Researcher: The target is a sporulation protein from Eubacteriales: MLEKANGKERGTMTERYRVTIQSQMGPREGVLALSYQGSYITGSLDLVGYVNTVQGVQAADGTLHLFHPIQTVVSTIPCETVLSLYAGRLRGTSTSKSARMQWDGTLIRREPQEESSL

The starting antibody Fv is: VH: EVQLVESGGGLVQPGGSLRLSCAASGFTFSDSLMNWVRQAPGKGLEWVGEIFTESAGYTTHYAESVKGRFTISRDDSKNSLYLQMNSLKTEDTAVYYCARQIIEYADGSWHFLYLDPWGQGTTVTVSS VL: DIVMTQTPLSLSVTPGQPASISCKSSQSLLLSNGKNVLNWVLQKPGQSPQRLIYEASNRASGVPDRFSGSGSGTDFTLKISRVEAEDVGVYYCMQRINGYTFGQGTKLEIK

Modeller: All structures and binding outcomes discussed here are computed predictions, not measurements.

Researcher: Numbering each chain sequentially, with H: for heavy, L: for light and no prefix for the target, what does H:T59->S/H:G108->S/L:L31->F do?

Modeller: It is predicted to impair binding. In the parent, H:T59 rests against A59, H:G108 grazes P69 and L:L31 meets T42. The variant has no reliable pose, so the cause is unclear.

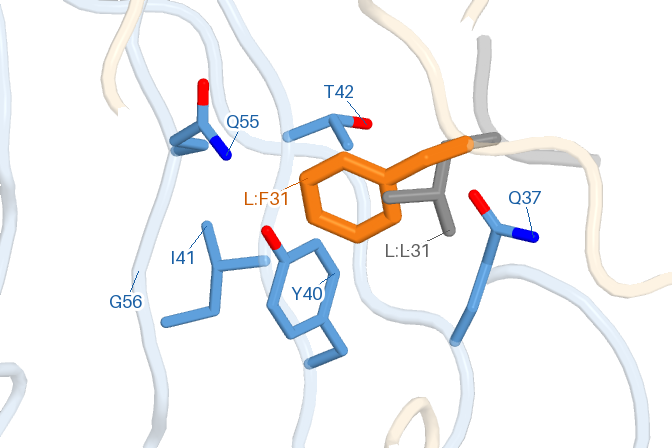
L:L31->F is overlaid on the parent's pose near Y40, T42 and Q55, with the old side chain gray, the new one orange and target residues blue. Throughout, dashed lines are the polar contacts of just the one model drawn; the text follows the consensus of the predictions, so the two can differ.

Researcher: What about H:T59->F/H:Y105->V?

Modeller: This pair is computed to be strongly unfavorable, and its placement is uncertain. Phenylalanine may crowd A59, while valine in CDR-H3 probably cannot replace the tyrosine ring lying against P69 and P78.

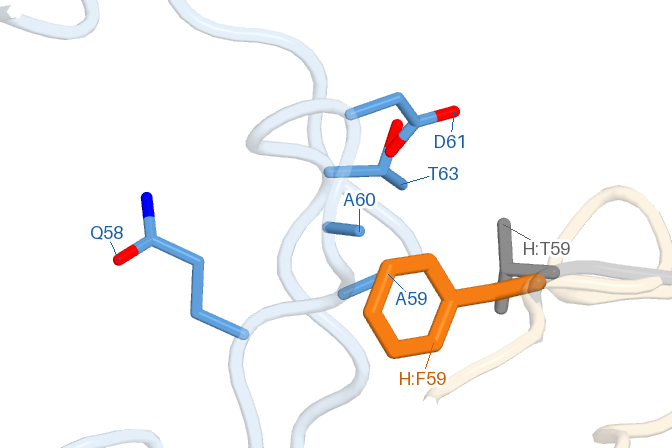
H:T59->F is overlaid on the parent's pose beside Q58, A59 and A60.

Researcher: And H:Y105->V/L:G99->R?

Modeller: Binding is predicted to be severely impaired, again without a dependable pose. The shared valine casts suspicion on losing the ring, although arginine also adds bulk and charge at a CDR-L3 position that had no consistent target contact.

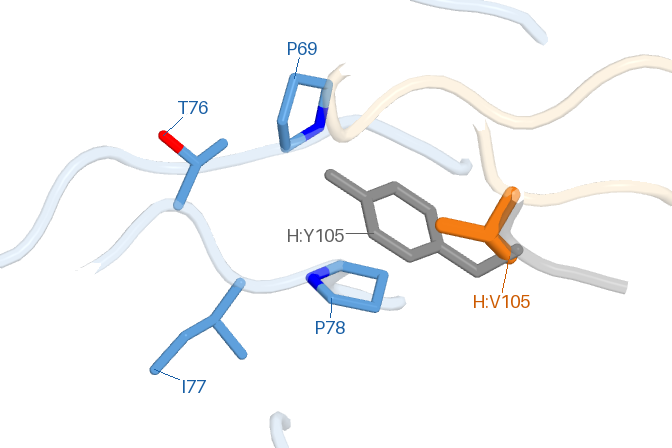
H:Y105->V is shown with P69, T76, I77 and P78.

Researcher: How does H:Y105->W/H:G108->N/H:S109->A fare?

Modeller: It is predicted to improve binding and becomes the parent. H:W105 keeps both prolines and reaches T76 and I77 as well, plausibly because its broader ring covers more of this largely nonpolar patch. H:N108 settles against T76, whereas glycine only brushed P69. Position H:109 makes no lasting contact before or after. The three contributions cannot be separated.

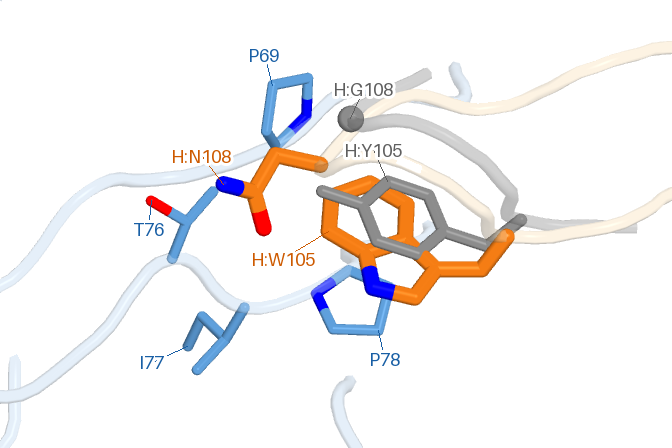
H:Y105->W and H:G108->N appear with P69, T76, I77 and P78.

Researcher: What happens with H:F112->Y/L:N33->Q/L:R96->L?

Modeller: The combination is computed to be very unfavorable. In the parent, H:F112 lies against Q55 and F67, L:N33 meets T53, and L:R96 skims Y40. An added hydroxyl or a longer amide might fit poorly, but there is no trustworthy pose to show it.

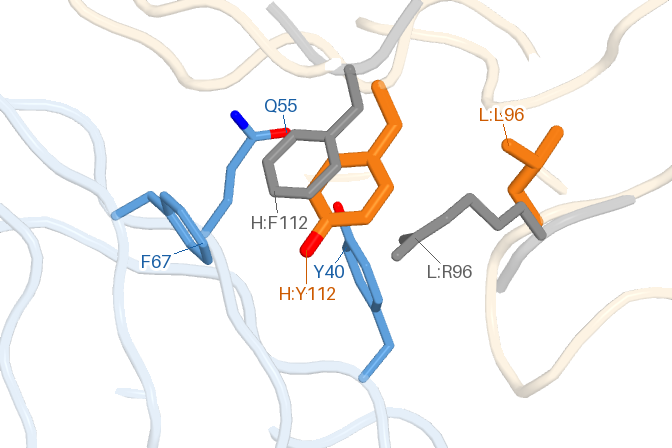
H:F112->Y and L:R96->L are overlaid on the parent's pose near Y40, Q55 and F67.

Researcher: And H:T53->S/H:W105->F/H:F112->Y?

Modeller: This is predicted to impair binding greatly, leaving the pose unresolved. H:T53 had only glancing contact with H65 and E80. Shrinking the ring over the prolines or adding a polar hydroxyl beside F67 seems a likelier cause.

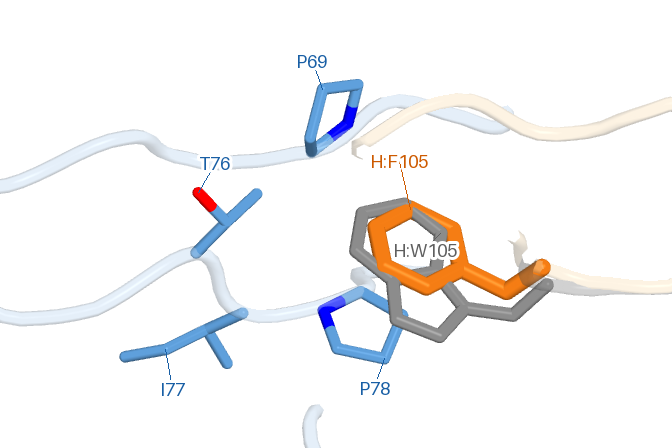
H:W105->F is shown against P69, T76, I77 and P78.

Researcher: What does L:L30->M/L:S32->V/L:N98->Y do?

Modeller: It is computed to be favorable, and all three substitutions carry forward. The pose shifts. In CDR-L1, L:M30 gives up a faint contact with Q37, and L:V32 trades serine's hydrogen bond to T42 for packing against S44. In CDR-L3, where asparagine grazed S39, L:Y98 lies against Q37, Y40 and T42 and hydrogen bonds to T42. Broader coverage of these strands may explain the gain.

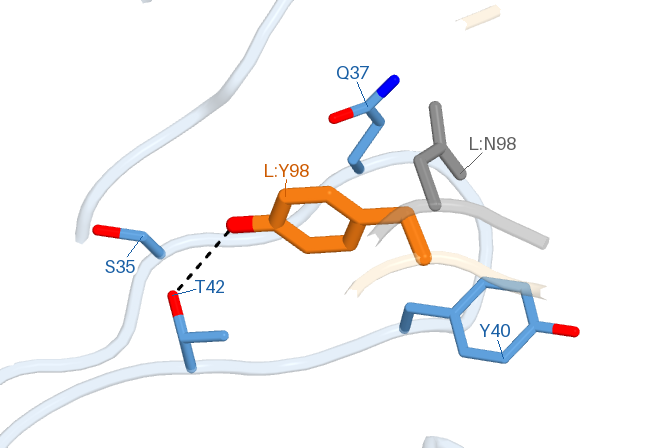
L:N98->Y appears near Q37, Y40 and T42, with the earlier binder overlaid on the new pose.

Researcher: How about H:I103->V/L:N33->T?

Modeller: Predicted binding is sharply impaired. H:V103 gains a contact with F67, but L:T33, though still against T53, lacks the backbone hydrogen bond seen with asparagine. L:L31 also loses Q55, and L:Y98 loses its Y40 packing and T42 hydrogen bond, suggesting a wider loosening of the light chain.

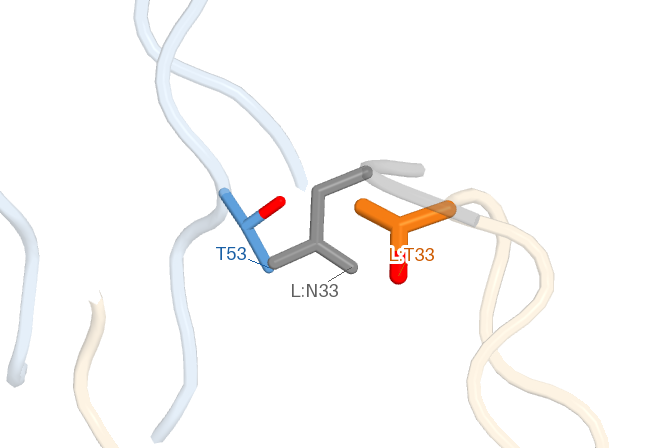
L:N33->T is shown beside T53.

Researcher: And H:A56->E/L:N33->S/L:G99->S?

Modeller: That variant is computed to be highly unfavorable and cannot be placed reliably. Glutamate replaces a small CDR-H2 side chain against H65 and might be repelled by nearby E80. The serines could also disturb the hold of L:N33 on T53 and the light touch of L:G99 on Y40.

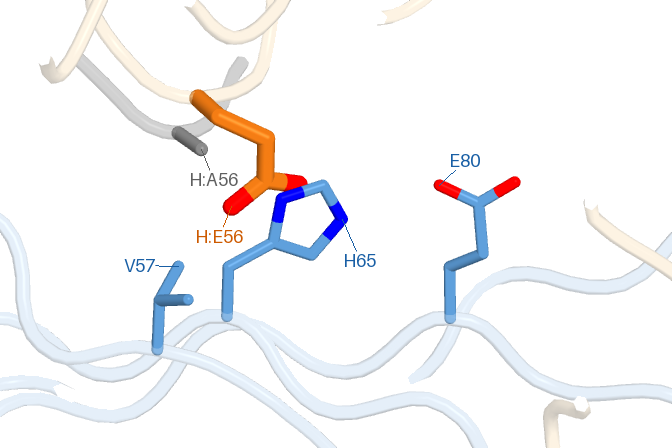
H:A56->E is overlaid on the parent's pose near V57, H65 and E80.

Researcher: What comes of H:F112->Q/L:I97->L?

Modeller: It is predicted to impair binding severely. Glutamine only skims Q55 and F67, where the phenyl ring sat snugly. L:L97 meets T42 more closely than isoleucine did, but the pose shifts, H:W110 loses its hydrogen bond to the C79 backbone, and L:N33 loses its T53 packing. The ring may help seat both chains.

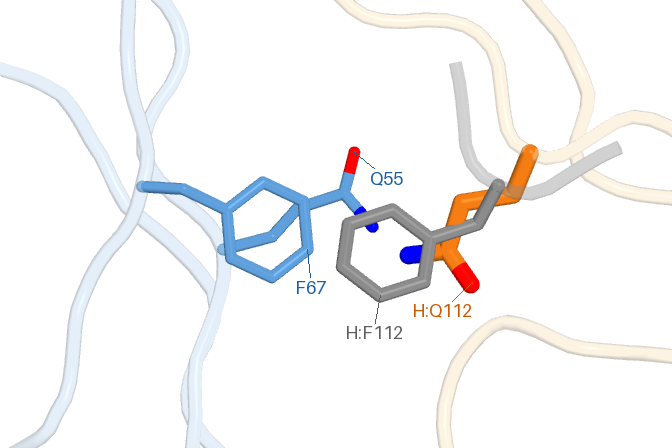
H:F112->Q appears with Q55 and F67.

Researcher: What about H:E50->Y/H:F52->T/H:N108->E?

Modeller: These are computed to be strongly unfavorable together, with no credible pose. In the parent, H:E50 packs against and hydrogen bonds to Y40, H:F52 covers V57, and H:N108 meets T76. Added bulk, a lost ring or a new charge could each be responsible.

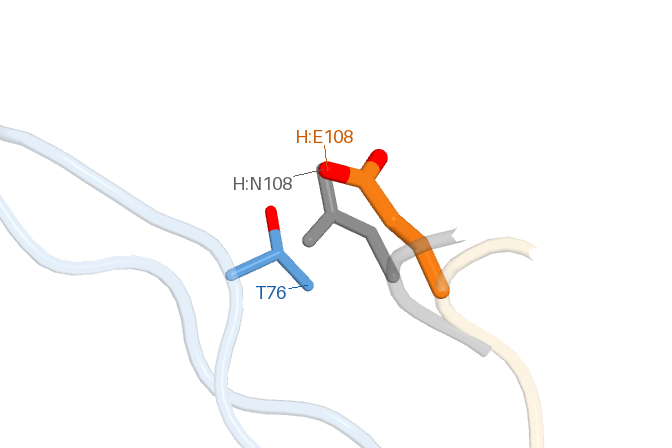
H:N108->E is shown next to T76.

Researcher: And H:A56->V/L:Y98->N?

Modeller: Binding is predicted to improve, making this the parent. H:V56 stays against H65, perhaps filling the space better than alanine. The restored L:N98 keeps Q37 but gives up tyrosine's contacts with Y40 and T42, while L:Q27 gains a hydrogen bond to Q37. The tyrosine thus appears dispensable here, despite its broad contacts.

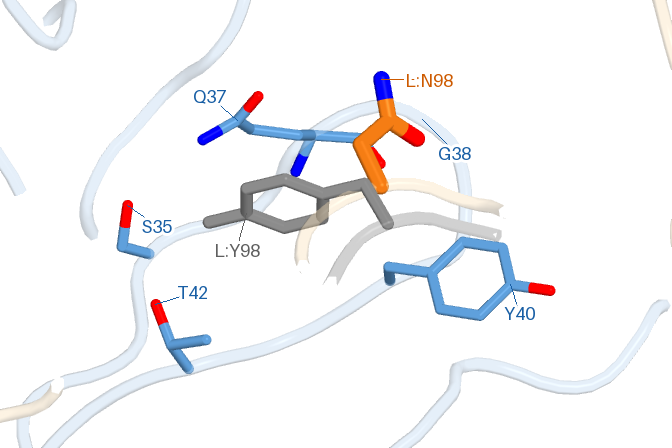
L:Y98->N appears with Q37, Y40 and T42.

Researcher: How does H:V56->L/L:N33->L compare?

Modeller: It is computed to be unfavorable. H:L56 reaches F67 as well as H65, but L:L33 moves to V51, giving up its packing and backbone hydrogen bond with T53. L:V32 picks up a backbone bond to T53, and framework residue H:H61 loses S39. The new contacts apparently do not offset the losses.

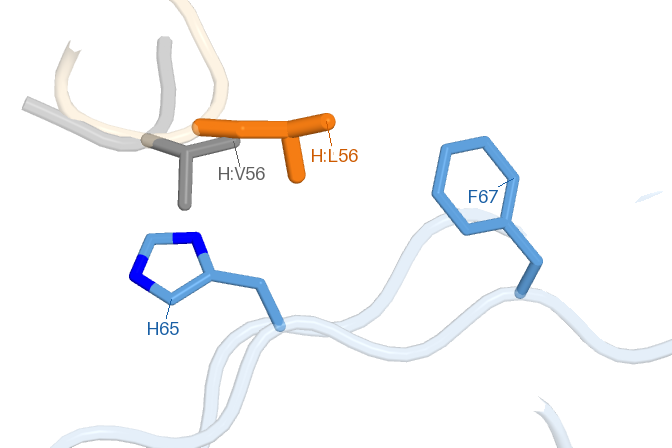
H:V56->L is shown with H65 and F67.

Researcher: What does H:F112->V/L:L31->F/L:G99->L do?

Modeller: It is predicted to impair binding greatly, and no clear pose emerges. Valine may be too short to span Q55 and F67, while a rigid ring may not suit the place of L:L31 against T53 and Q55. L:L99 also adds bulk near Y40.

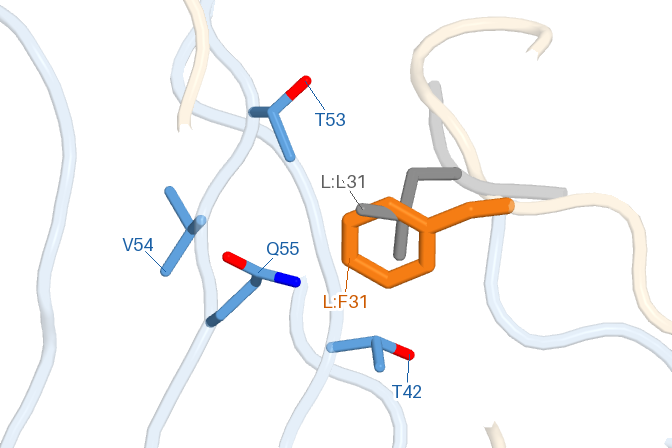
L:L31->F appears beside T42, T53, V54 and Q55.

Researcher: And H:V56->A/H:W105->F/L:V32->N?

Modeller: The computed effect is unfavorable. H:A56 still meets H65, but H:F105 loses I77, and L:N32 merely brushes G43 where valine rested on S44. H:N108 gains a hydrogen bond to T76, yet T53 loses its packing with L:L31 and its backbone bond with L:N33. Reduced packing on both chains is a plausible reason.

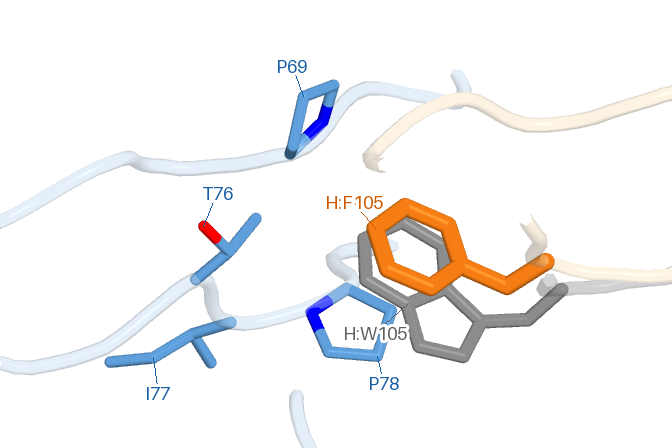
H:W105->F is drawn with P69, T76, I77 and P78.

Researcher: What about L:L29->I/L:I97->L/L:G99->L?

Modeller: This is predicted to impair binding. Position L:29 still has no stable target contact, and L:97 still grazes Y40 and T42. L:L99 presses against Y40, which glycine hardly reached, while H:E50 loses its packing there. Leucine may be displacing a better partner.

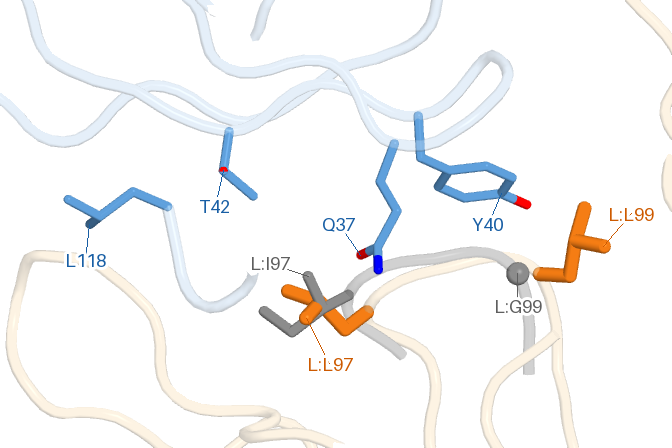
L:I97->L and L:G99->L appear near Q37, Y40 and T42.

Researcher: Which design is best overall?

Modeller: The one carrying H:A56->V/H:Y105->W/H:G108->N/H:S109->A/L:L30->M/L:S32->V. It is predicted to improve binding greatly over the start, with moderate confidence in its interface: VH: EVQLVESGGGLVQPGGSLRLSCAASGFTFSDSLMNWVRQAPGKGLEWVGEIFTESVGYTTHYAESVKGRFTISRDDSKNSLYLQMNSLKTEDTAVYYCARQIIEWADNAWHFLYLDPWGQGTTVTVSS VL: DIVMTQTPLSLSVTPGQPASISCKSSQSLMLVNGKNVLNWVLQKPGQSPQRLIYEASNRASGVPDRFSGSGSGTDFTLKISRVEAEDVGVYYCMQRINGYTFGQGTKLEIK

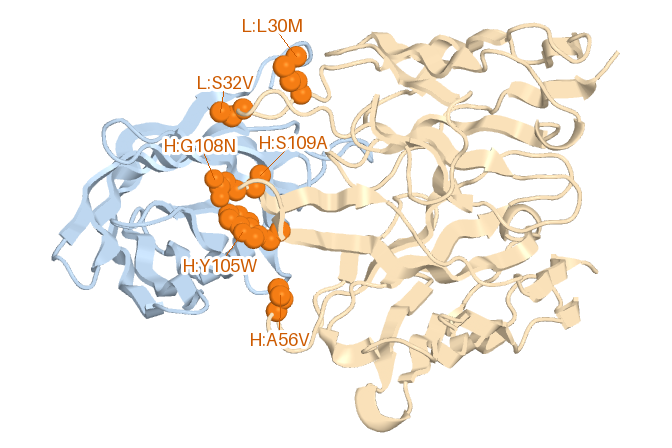
The final complex shows the target in pale blue and the binder in pale orange, with side chains that differ from the start as orange spheres.

Researcher: What does this target want from a binder?

Modeller: The predictions favor aromatic CDR-H3 side chains across its strands: H:W105 over P69 and T76 to P78, and H:F112 against Q55 and F67. H:W110, never varied, covers F67, H68, P78 and E80 and hydrogen bonds to the backbones of H68 and C79. Around these sit modest nonpolar residues, with H:V56 on H65, L:L31 on T53 and Q55, and L:V32 on S44, plus the H:F52 ring on V57. The favored polar partners are L:N33 at T53, H:E50 at Y40, H:N108 at T76 and L:Q27 at Q37.

The predictions argue against replacing H:F112 or L:N33, even conservatively, and against a smaller side chain at H:105, phenylalanine at L:31 or enlarging L:G99. Because every variant combines substitutions, each of these preferences remains an inference.